User: The target is an AprI/Inh family metalloprotease inhibitor from Pseudomonadota: MASSLVLPSAGSLAGQWVITDKGVSCRVRLETQEMSSANGYALTLLTPCPEQLLPASSVAWRPAPDGIELLAHDGSSTVFFSREGNHYRSDIWNDTGKILKRKAG

The starting antibody Fv is: VH: QVQLQQSGPRLVRPSQTLSLTCAISGDSITASNATWSWIRQSPSRGLEWLGRTYYNDRFFNDYAVSVKSRITVNPDTSRNQFTLQLNSVTPEDTALYYCARAVHLPGRSFFDYWGQGTLVTVSS VL: QSALTQPASVSGSPGQSITISCTGTSSDIGGSNSVTWYQQHPDKAPKVLLYYVNRRPSGVSSRFSGSKSGNTASLTISGLQAEDQADYHCSSSTTSSQAVFGGGTKLTVL

This is the structural model for those sequences.
Amino acid sequence: MASSLVLPSAGSLAGQWVITDKGVSCRVRLETQEMSSANGYALTLLTPCPEQLLPASSVAWRPAPDGIELLAHDGSSTVFFSREGNHYRSDIWNDTGKILKRKAG
Amino acid sequence: QVQLQQSGPRLVRPSQTLSLTCAISGDSITASNATWSWIRQSPSRGLEWLGRTYYNDRFFNDYAVSVKSRITVNPDTSRNQFTLQLNSVTPEDTALYYCARAVHLPGRSFFDYWGQGTLVTVSS
Amino acid sequence: QSALTQPASVSGSPGQSITISCTGTSSDIGGSNSVTWYQQHPDKAPKVLLYYVNRRPSGVSSRFSGSKSGNTASLTISGLQAEDQADYHCSSSTTSSQAVFGGGTKLTVL
């Protein structure tokens, strides 16, 4: 019997994260300040992020089934990260794509 | 055991709002590992996911693009149920409507419990 | 106008193997790992047959197997039996976390 994952709360997911793909990275903060237009929480860039790593329209986030969803201002999805152990991956089926991981320390 | 019991009218006139209710027993609408969906089935389109609600500190909703402008899914924690509202219906909305629970696992989800189905006819 | 394409019908004789295809795009089948198959007998709600492409829930016969290649997922039923006569639906999650379904396939056991 496969066990289901308990979806982490927004409070537990909040904080600093690093997005990495193909040797390029940037830092973001998952905030707990609500952004009602997106039906989610604010996303803050802590370092510049190239468009191919994180679409510039990504301004919000929310906990979602199976992962973390990054959102545009109107609530449409920009990047979906699926849970993989202690980090998140944008293409978990192929073991590839962007990695979203807690900032160490 | 989880059970989903549907209720609501079976005949709706064009331009009106279709409203259905799904009552949950054996689980909670605020369960942290589940989401709650409406799905419909017609001979011409087969199964069609319409939308969902789920709880993580508050309720969130997602809707299929095809119905996003007309649909609302409303959770009710006090009655442990959720409703479908589909506005401005036409005969093309005639279908067998199901509510369903989805469980979520790493990189996957599927609908493991379904309501009994409600055939809704949209006709004058 | 289903998001995923399945043949409308397939048929086979008892003891034979049949395969039902489900074709989508890179944004649902090709890039998704949430491929699920449902079996639906007349007047019943769908029941999970396979999830995660090829995983069987407890109580599902090993005669049912699944695979995925490119943008196509496949359900194979070996040793076809009369009770396998049903409608079969594939489903996937898109990259925007929405569930999509195929148009369904009616299996007739001759």

Where do they meet?

Reply: The heavy-chain loops lie along the target's N-terminal stretch, from Ser4 to Ala10, and CDR-H2 also covers target Asn39, Tyr41 and Arg62 through Pro65. Light-chain loops reach target Phe80 and Trp93. Numbering runs sequentially along each chain, without an antibody scheme. Every structure and outcome here is a computed prediction, not a laboratory measurement.

User: The first step changes heavy-chain arginine 52 to aspartate, heavy-chain tyrosine 54 to arginine and light-chain asparagine 33 to serine. What happens?

Reply: It comes out far behind in the prediction, so the start remains the working design. Originally, Arg52 and Tyr54 rest against target Pro65, Tyr54 hydrogen-bonds to the target's Pro63 backbone, and Asn33 meets target Trp93. The variant cannot be placed reliably, and no single mutation can be blamed.

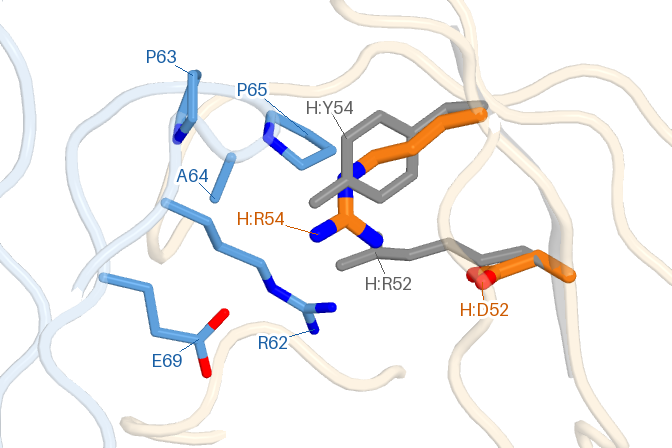
Heavy-chain arginine 52 to aspartate and tyrosine 54 to arginine are overlaid on the earlier pose, with old side chains gray, new ones orange, and target Arg62 through Pro65 and Glu69 blue. Here and below, any dashes link polar atoms that lie close in one sampled model; a bond that most other predictions lack is treated as absent in the text.

User: What about heavy-chain histidine 104 to phenylalanine, with light-chain threonine 94 to phenylalanine and serine 96 to alanine?

Reply: Predicted affinity is about level, and the working design stays. Phe104 keeps histidine's backbone hydrogen bond to target Leu5 and adds contact with target Leu7. Phe94 grazes target Trp93 and Ala96 meets target Pro65 and Phe80, while light-chain Ser97 loses Phe80. The added nonpolar contact brings no net gain.

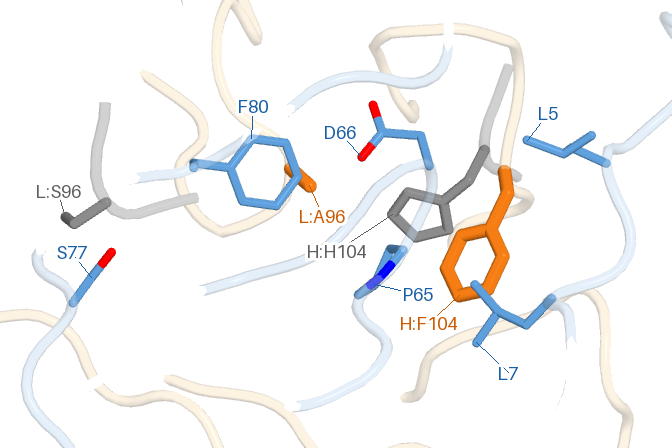
Heavy-chain histidine 104 to phenylalanine and light-chain serine 96 to alanine appear with target Leu5, Leu7, Pro65 and Phe80.

User: And light-chain serine 96 to asparagine?

Reply: Predicted affinity is much higher, and this becomes the working design. Serine has no steady contact, whereas the longer asparagine lies against target Phe80. Elsewhere, heavy-chain Arg58 gains a salt bridge to target Glu34, and contacts form with target Met1 and Ala2, suggesting that the whole interface settles differently.

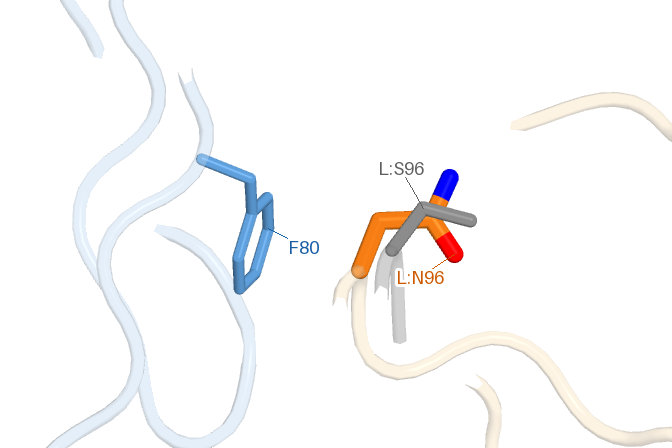
Light-chain serine 96 to asparagine is shown in the new pose beside target Phe80.

User: How does light-chain asparagine 33 to phenylalanine fare?

Reply: It comes out behind in the prediction. The ring loses asparagine's contact with target Trp93, and heavy-chain Asn56 and Asp57 lose their hydrogen bonds to the target's Ala10 backbone. Putting one aromatic near another does not guarantee stacking.

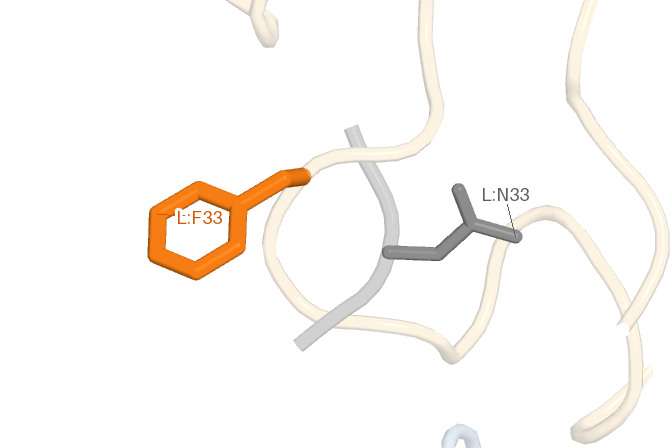
Light-chain asparagine 33 to phenylalanine appears with no target residue close enough to draw.

User: Heavy-chain phenylalanine 60 to histidine?

Reply: Predicted affinity is far lower. Phenylalanine nestles among target Asn39, Tyr41, Arg62 and Pro63, while the variant has no dependable placement. A smaller, more polar ring probably fills this patch poorly.

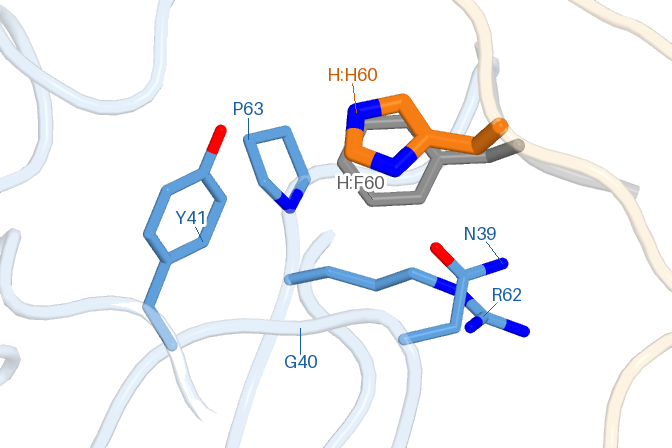
Heavy-chain phenylalanine 60 to histidine is drawn with target Asn39, Tyr41, Arg62 and Pro63.

User: What does light-chain asparagine 96 to glutamate do?

Reply: It falls far behind in the prediction, so Asn96 stays. The neutral amide sits against target Phe80, where a negative charge may be costly to bury, though the variant's geometry is too uncertain to confirm that.

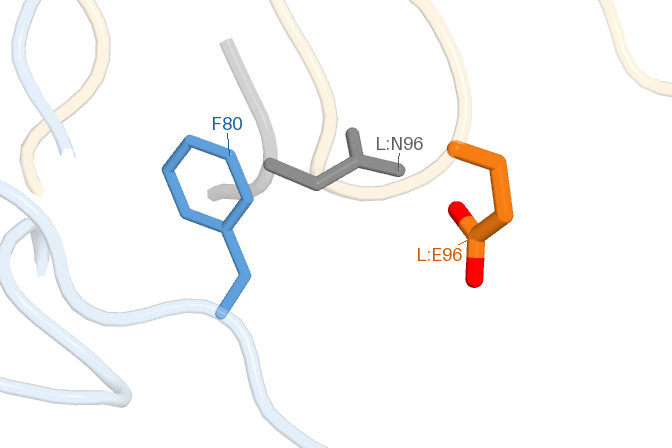
Light-chain asparagine 96 to glutamate is overlaid on the earlier pose near target Phe80.

User: And light-chain threonine 94 to aspartate?

Reply: Much lower predicted affinity follows. Neither residue steadily touches the target, yet light-chain Asn96 loses target Phe80, and contacts with target Met1 and Ala10 also suffer. The effect may be indirect, through the shape of CDR-L3.

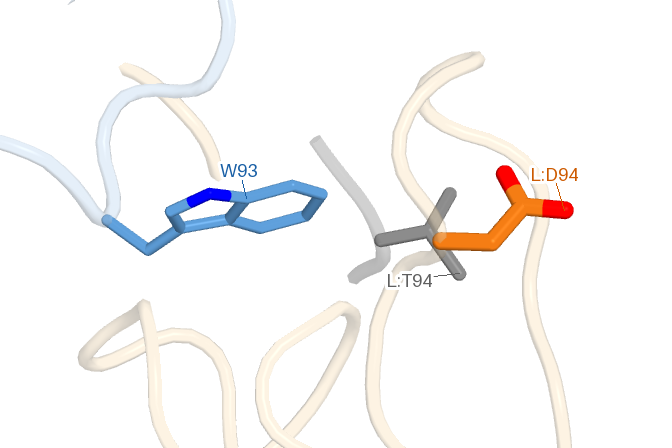
Light-chain threonine 94 to aspartate appears with target Trp93.

User: What about light-chain threonine 94 to tryptophan?

Reply: That comes out behind in the prediction, and threonine is kept. The large ring finds no steady partner, while light-chain Ser97 loses target Phe80 and heavy-chain Leu105 loses target Ala2.

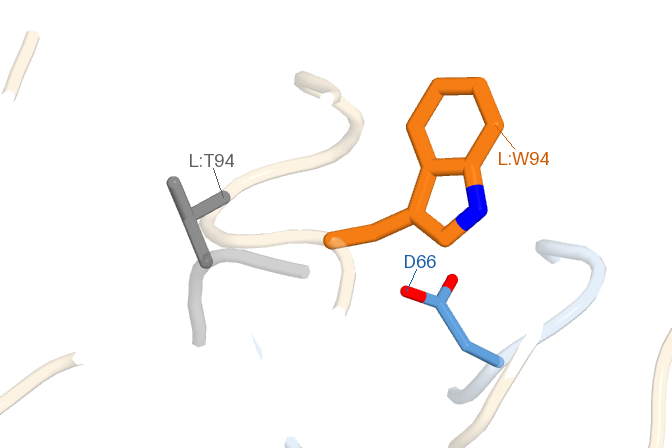
Light-chain threonine 94 to tryptophan is shown in the new pose with target Asp66.

User: The next step changes heavy-chain tyrosine 54 to phenylalanine, histidine 104 to phenylalanine and leucine 105 to glycine. How does it compare?

Reply: Predicted affinity is far lower. Without the hydroxyl, Phe54 cannot hydrogen-bond to the target's Pro63 backbone. Phe104 touches target Leu5 but lacks the earlier backbone bond, and Gly105 gives up target Ala2 for glancing contacts. Since Phe104 keeps that bond in the second step, glycine's flexibility may contribute here.

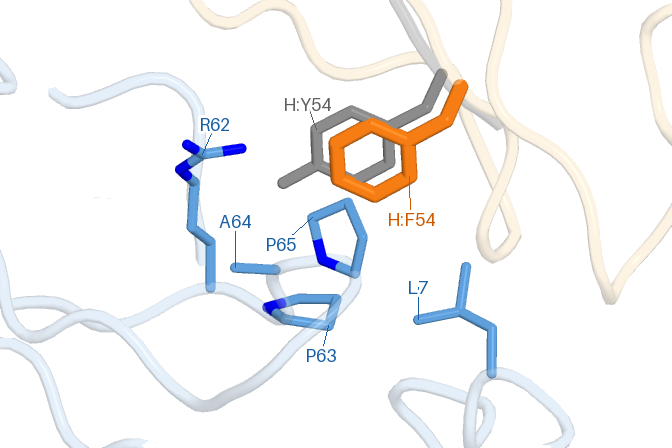
Heavy-chain tyrosine 54 to phenylalanine is drawn with target Leu7 and Arg62 through Pro65.

User: Heavy-chain asparagine 33 to threonine and phenylalanine 60 to asparagine, plus light-chain glycine 30 to valine?

Reply: The prediction puts this far behind, with no trustworthy arrangement of the complex. In the working design, heavy-chain Asn33 hydrogen-bonds to target Ser4, and Gly30 has no steady contact. Losing the Phe60 ring is a plausible cause, given the histidine result, but it is not isolated.

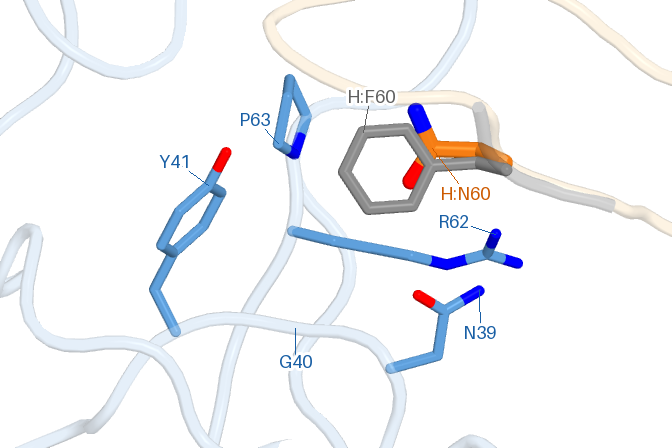
Heavy-chain phenylalanine 60 to asparagine is overlaid on the earlier pose near target Asn39, Tyr41, Arg62 and Pro63.

User: What of heavy-chain threonine 35 to alanine and aspartate 112 to glutamate, with light-chain serine 32 to phenylalanine?

Reply: Together they give much lower predicted affinity. Phe32 meets target Trp93 more fully than serine, but Ala35 only brushes target Pro65, which threonine rests against. Position 112 makes no steady contact either way, and the salt bridge to target Glu34 disappears.

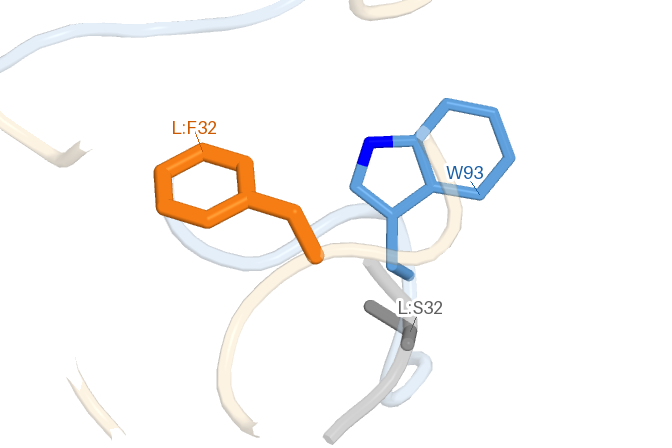
Light-chain serine 32 to phenylalanine is shown in the new pose beside target Trp93.

User: Heavy-chain serine 32 to alanine?

Reply: Predicted affinity is essentially unchanged, and serine stays. Both residues hydrogen-bond to target Leu7 backbone to backbone, which probably makes the hydroxyl dispensable.

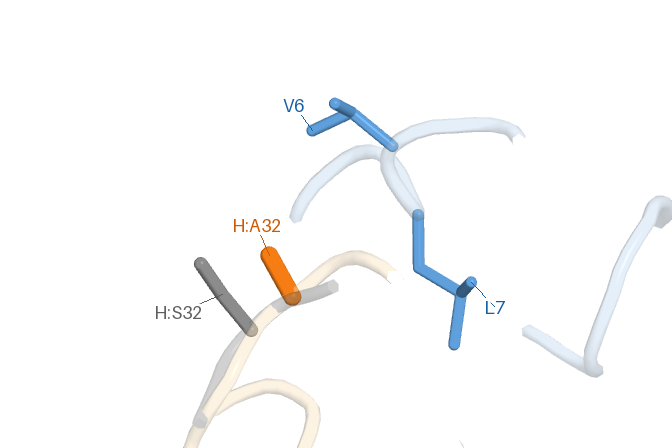
Heavy-chain serine 32 to alanine appears with target Val6 and Leu7.

User: And heavy-chain asparagine 61 to aspartate?

Reply: It comes out ahead in the prediction and joins the working design. Aspartate keeps the backbone hydrogen bond to target Arg62 and adds a hydrogen bond to target Asn39, although heavy-chain Phe60 slips off Asn39. The carboxylate is a good acceptor and may also suit the nearby arginine's positive charge.

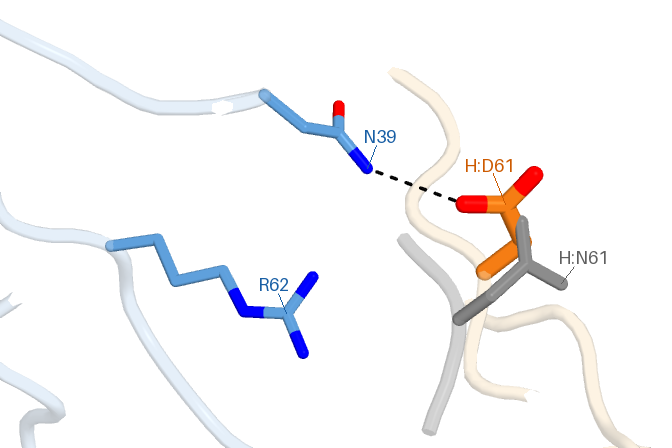
Heavy-chain asparagine 61 to aspartate is drawn with target Asn39 and Arg62.

User: How about light-chain serine 34 to glutamate?

Reply: Predicted affinity is far lower. Serine lies against target Trp93, and the longer, charged glutamate loses that contact. Heavy-chain Ser32 and Asn33 also lose hydrogen bonds to target Leu7 and Ser4, suggesting that a poor local fit disturbs the wider interface.

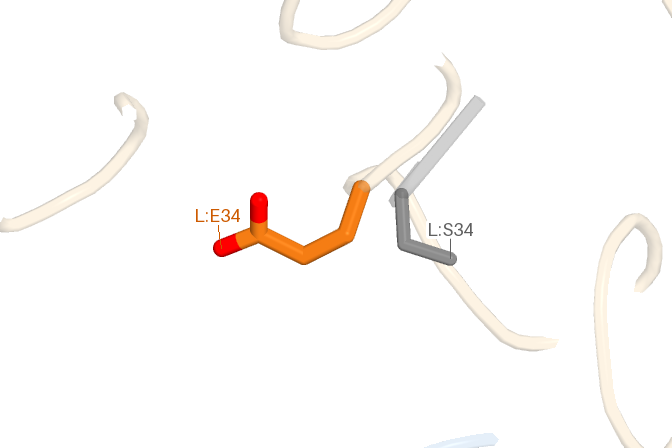
Light-chain serine 34 to glutamate appears with no target residue near enough to show.

User: Heavy-chain aspartate 57 to serine, with light-chain asparagine 33 to phenylalanine and proline 57 to alanine?

Reply: This step lands far behind in the prediction. Ser57 lacks aspartate's hydrogen bond to the target's Ala10 backbone, Phe33 only skims target Trp93, and Ala57 loses proline's contact with target Met1. Phe33 is unfavorable alone in an earlier step, but each mutation's share here is unknown.

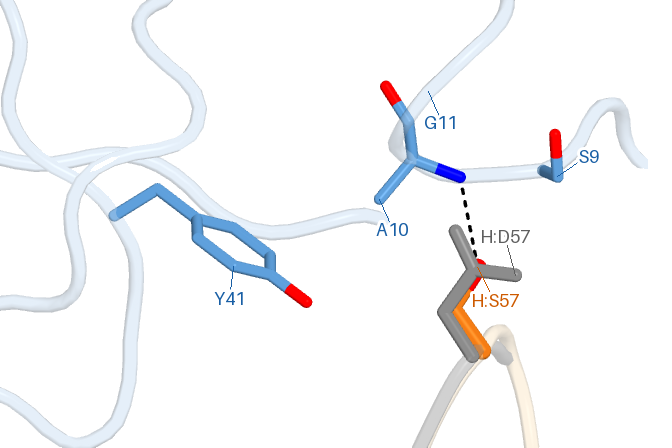
Heavy-chain aspartate 57 to serine is drawn with target Ser9, Ala10, Gly11 and Tyr41.

User: What about heavy-chain phenylalanine 60 to tryptophan and arginine 108 to isoleucine, with light-chain threonine 95 to serine?

Reply: Predicted affinity is higher, and all three enter the working design. Trp60 keeps target Tyr41, Arg62 and Pro63 and extends to Gly40. Arg108 hardly reaches target Asp66, whereas Ile108 settles against target Trp93. Position 95 grazes target Phe80 either way. Heavy-chain Tyr54 gains a hydrogen bond to target Arg62, while heavy-chain Asp61 loses its bond to target Asn39. Better nonpolar packing may explain the gain, but no mutation earns the credit alone.

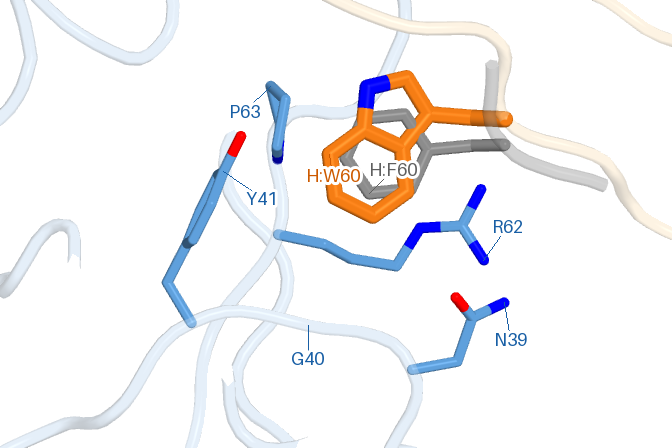
Heavy-chain phenylalanine 60 to tryptophan appears with target Gly40, Tyr41, Arg62 and Pro63.

User: Which design leads overall?

Reply: The one carrying heavy-chain Trp60, Asp61 and Ile108 with light-chain Ser95 and Asn96, whose predicted affinity is far higher than the start's.

Its sequence is: VH: QVQLQQSGPRLVRPSQTLSLTCAISGDSITASNATWSWIRQSPSRGLEWLGRTYYNDRFWDDYAVSVKSRITVNPDTSRNQFTLQLNSVTPEDTALYYCARAVHLPGISFFDYWGQGTLVTVSS VL: QSALTQPASVSGSPGQSITISCTGTSSDIGGSNSVTWYQQHPDKAPKVLLYYVNRRPSGVSSRFSGSKSGNTASLTISGLQAEDQADYHCSSSTSNSQAVFGGGTKLTVL

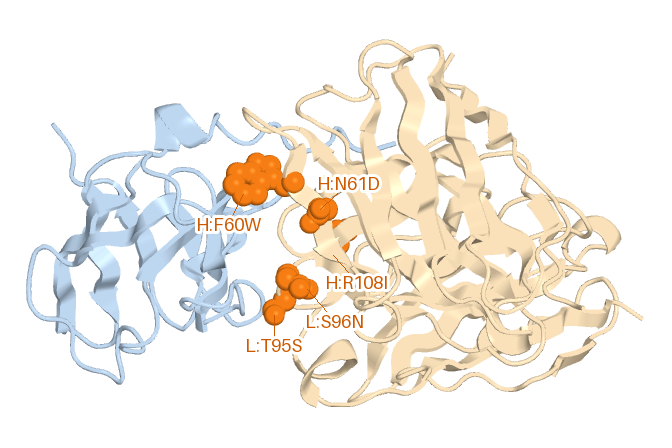
The whole complex shows the target pale blue, the binder pale orange, and side chains differing from the start as orange spheres.

User: So what does this target want from a binder?

Reply: The predictions favor a heavy-chain CDR-H2 that combines rings with polar partners: a large aromatic at 60 against target Tyr41, Arg62 and Pro63, Tyr54 bonding to the target's Pro63 backbone, and Asn56 and Asp57 bonding to the backbone around target Ala10. Heavy-chain Arg58 pairs with target Glu34, and aspartates at heavy-chain 61 and 62 sit by target Arg62. CDR-H3 holds the target's N-terminal stretch and offers nonpolar Ile108 to target Trp93. At light-chain positions, they favor small, neutral residues at 33 and 34 beside target Trp93, and asparagine at 96 against target Phe80.

They disfavor acidic residues at light-chain 34, 94 and 96, phenylalanine at light-chain 33, tryptophan at light-chain 94, and smaller, polar residues at heavy-chain 60.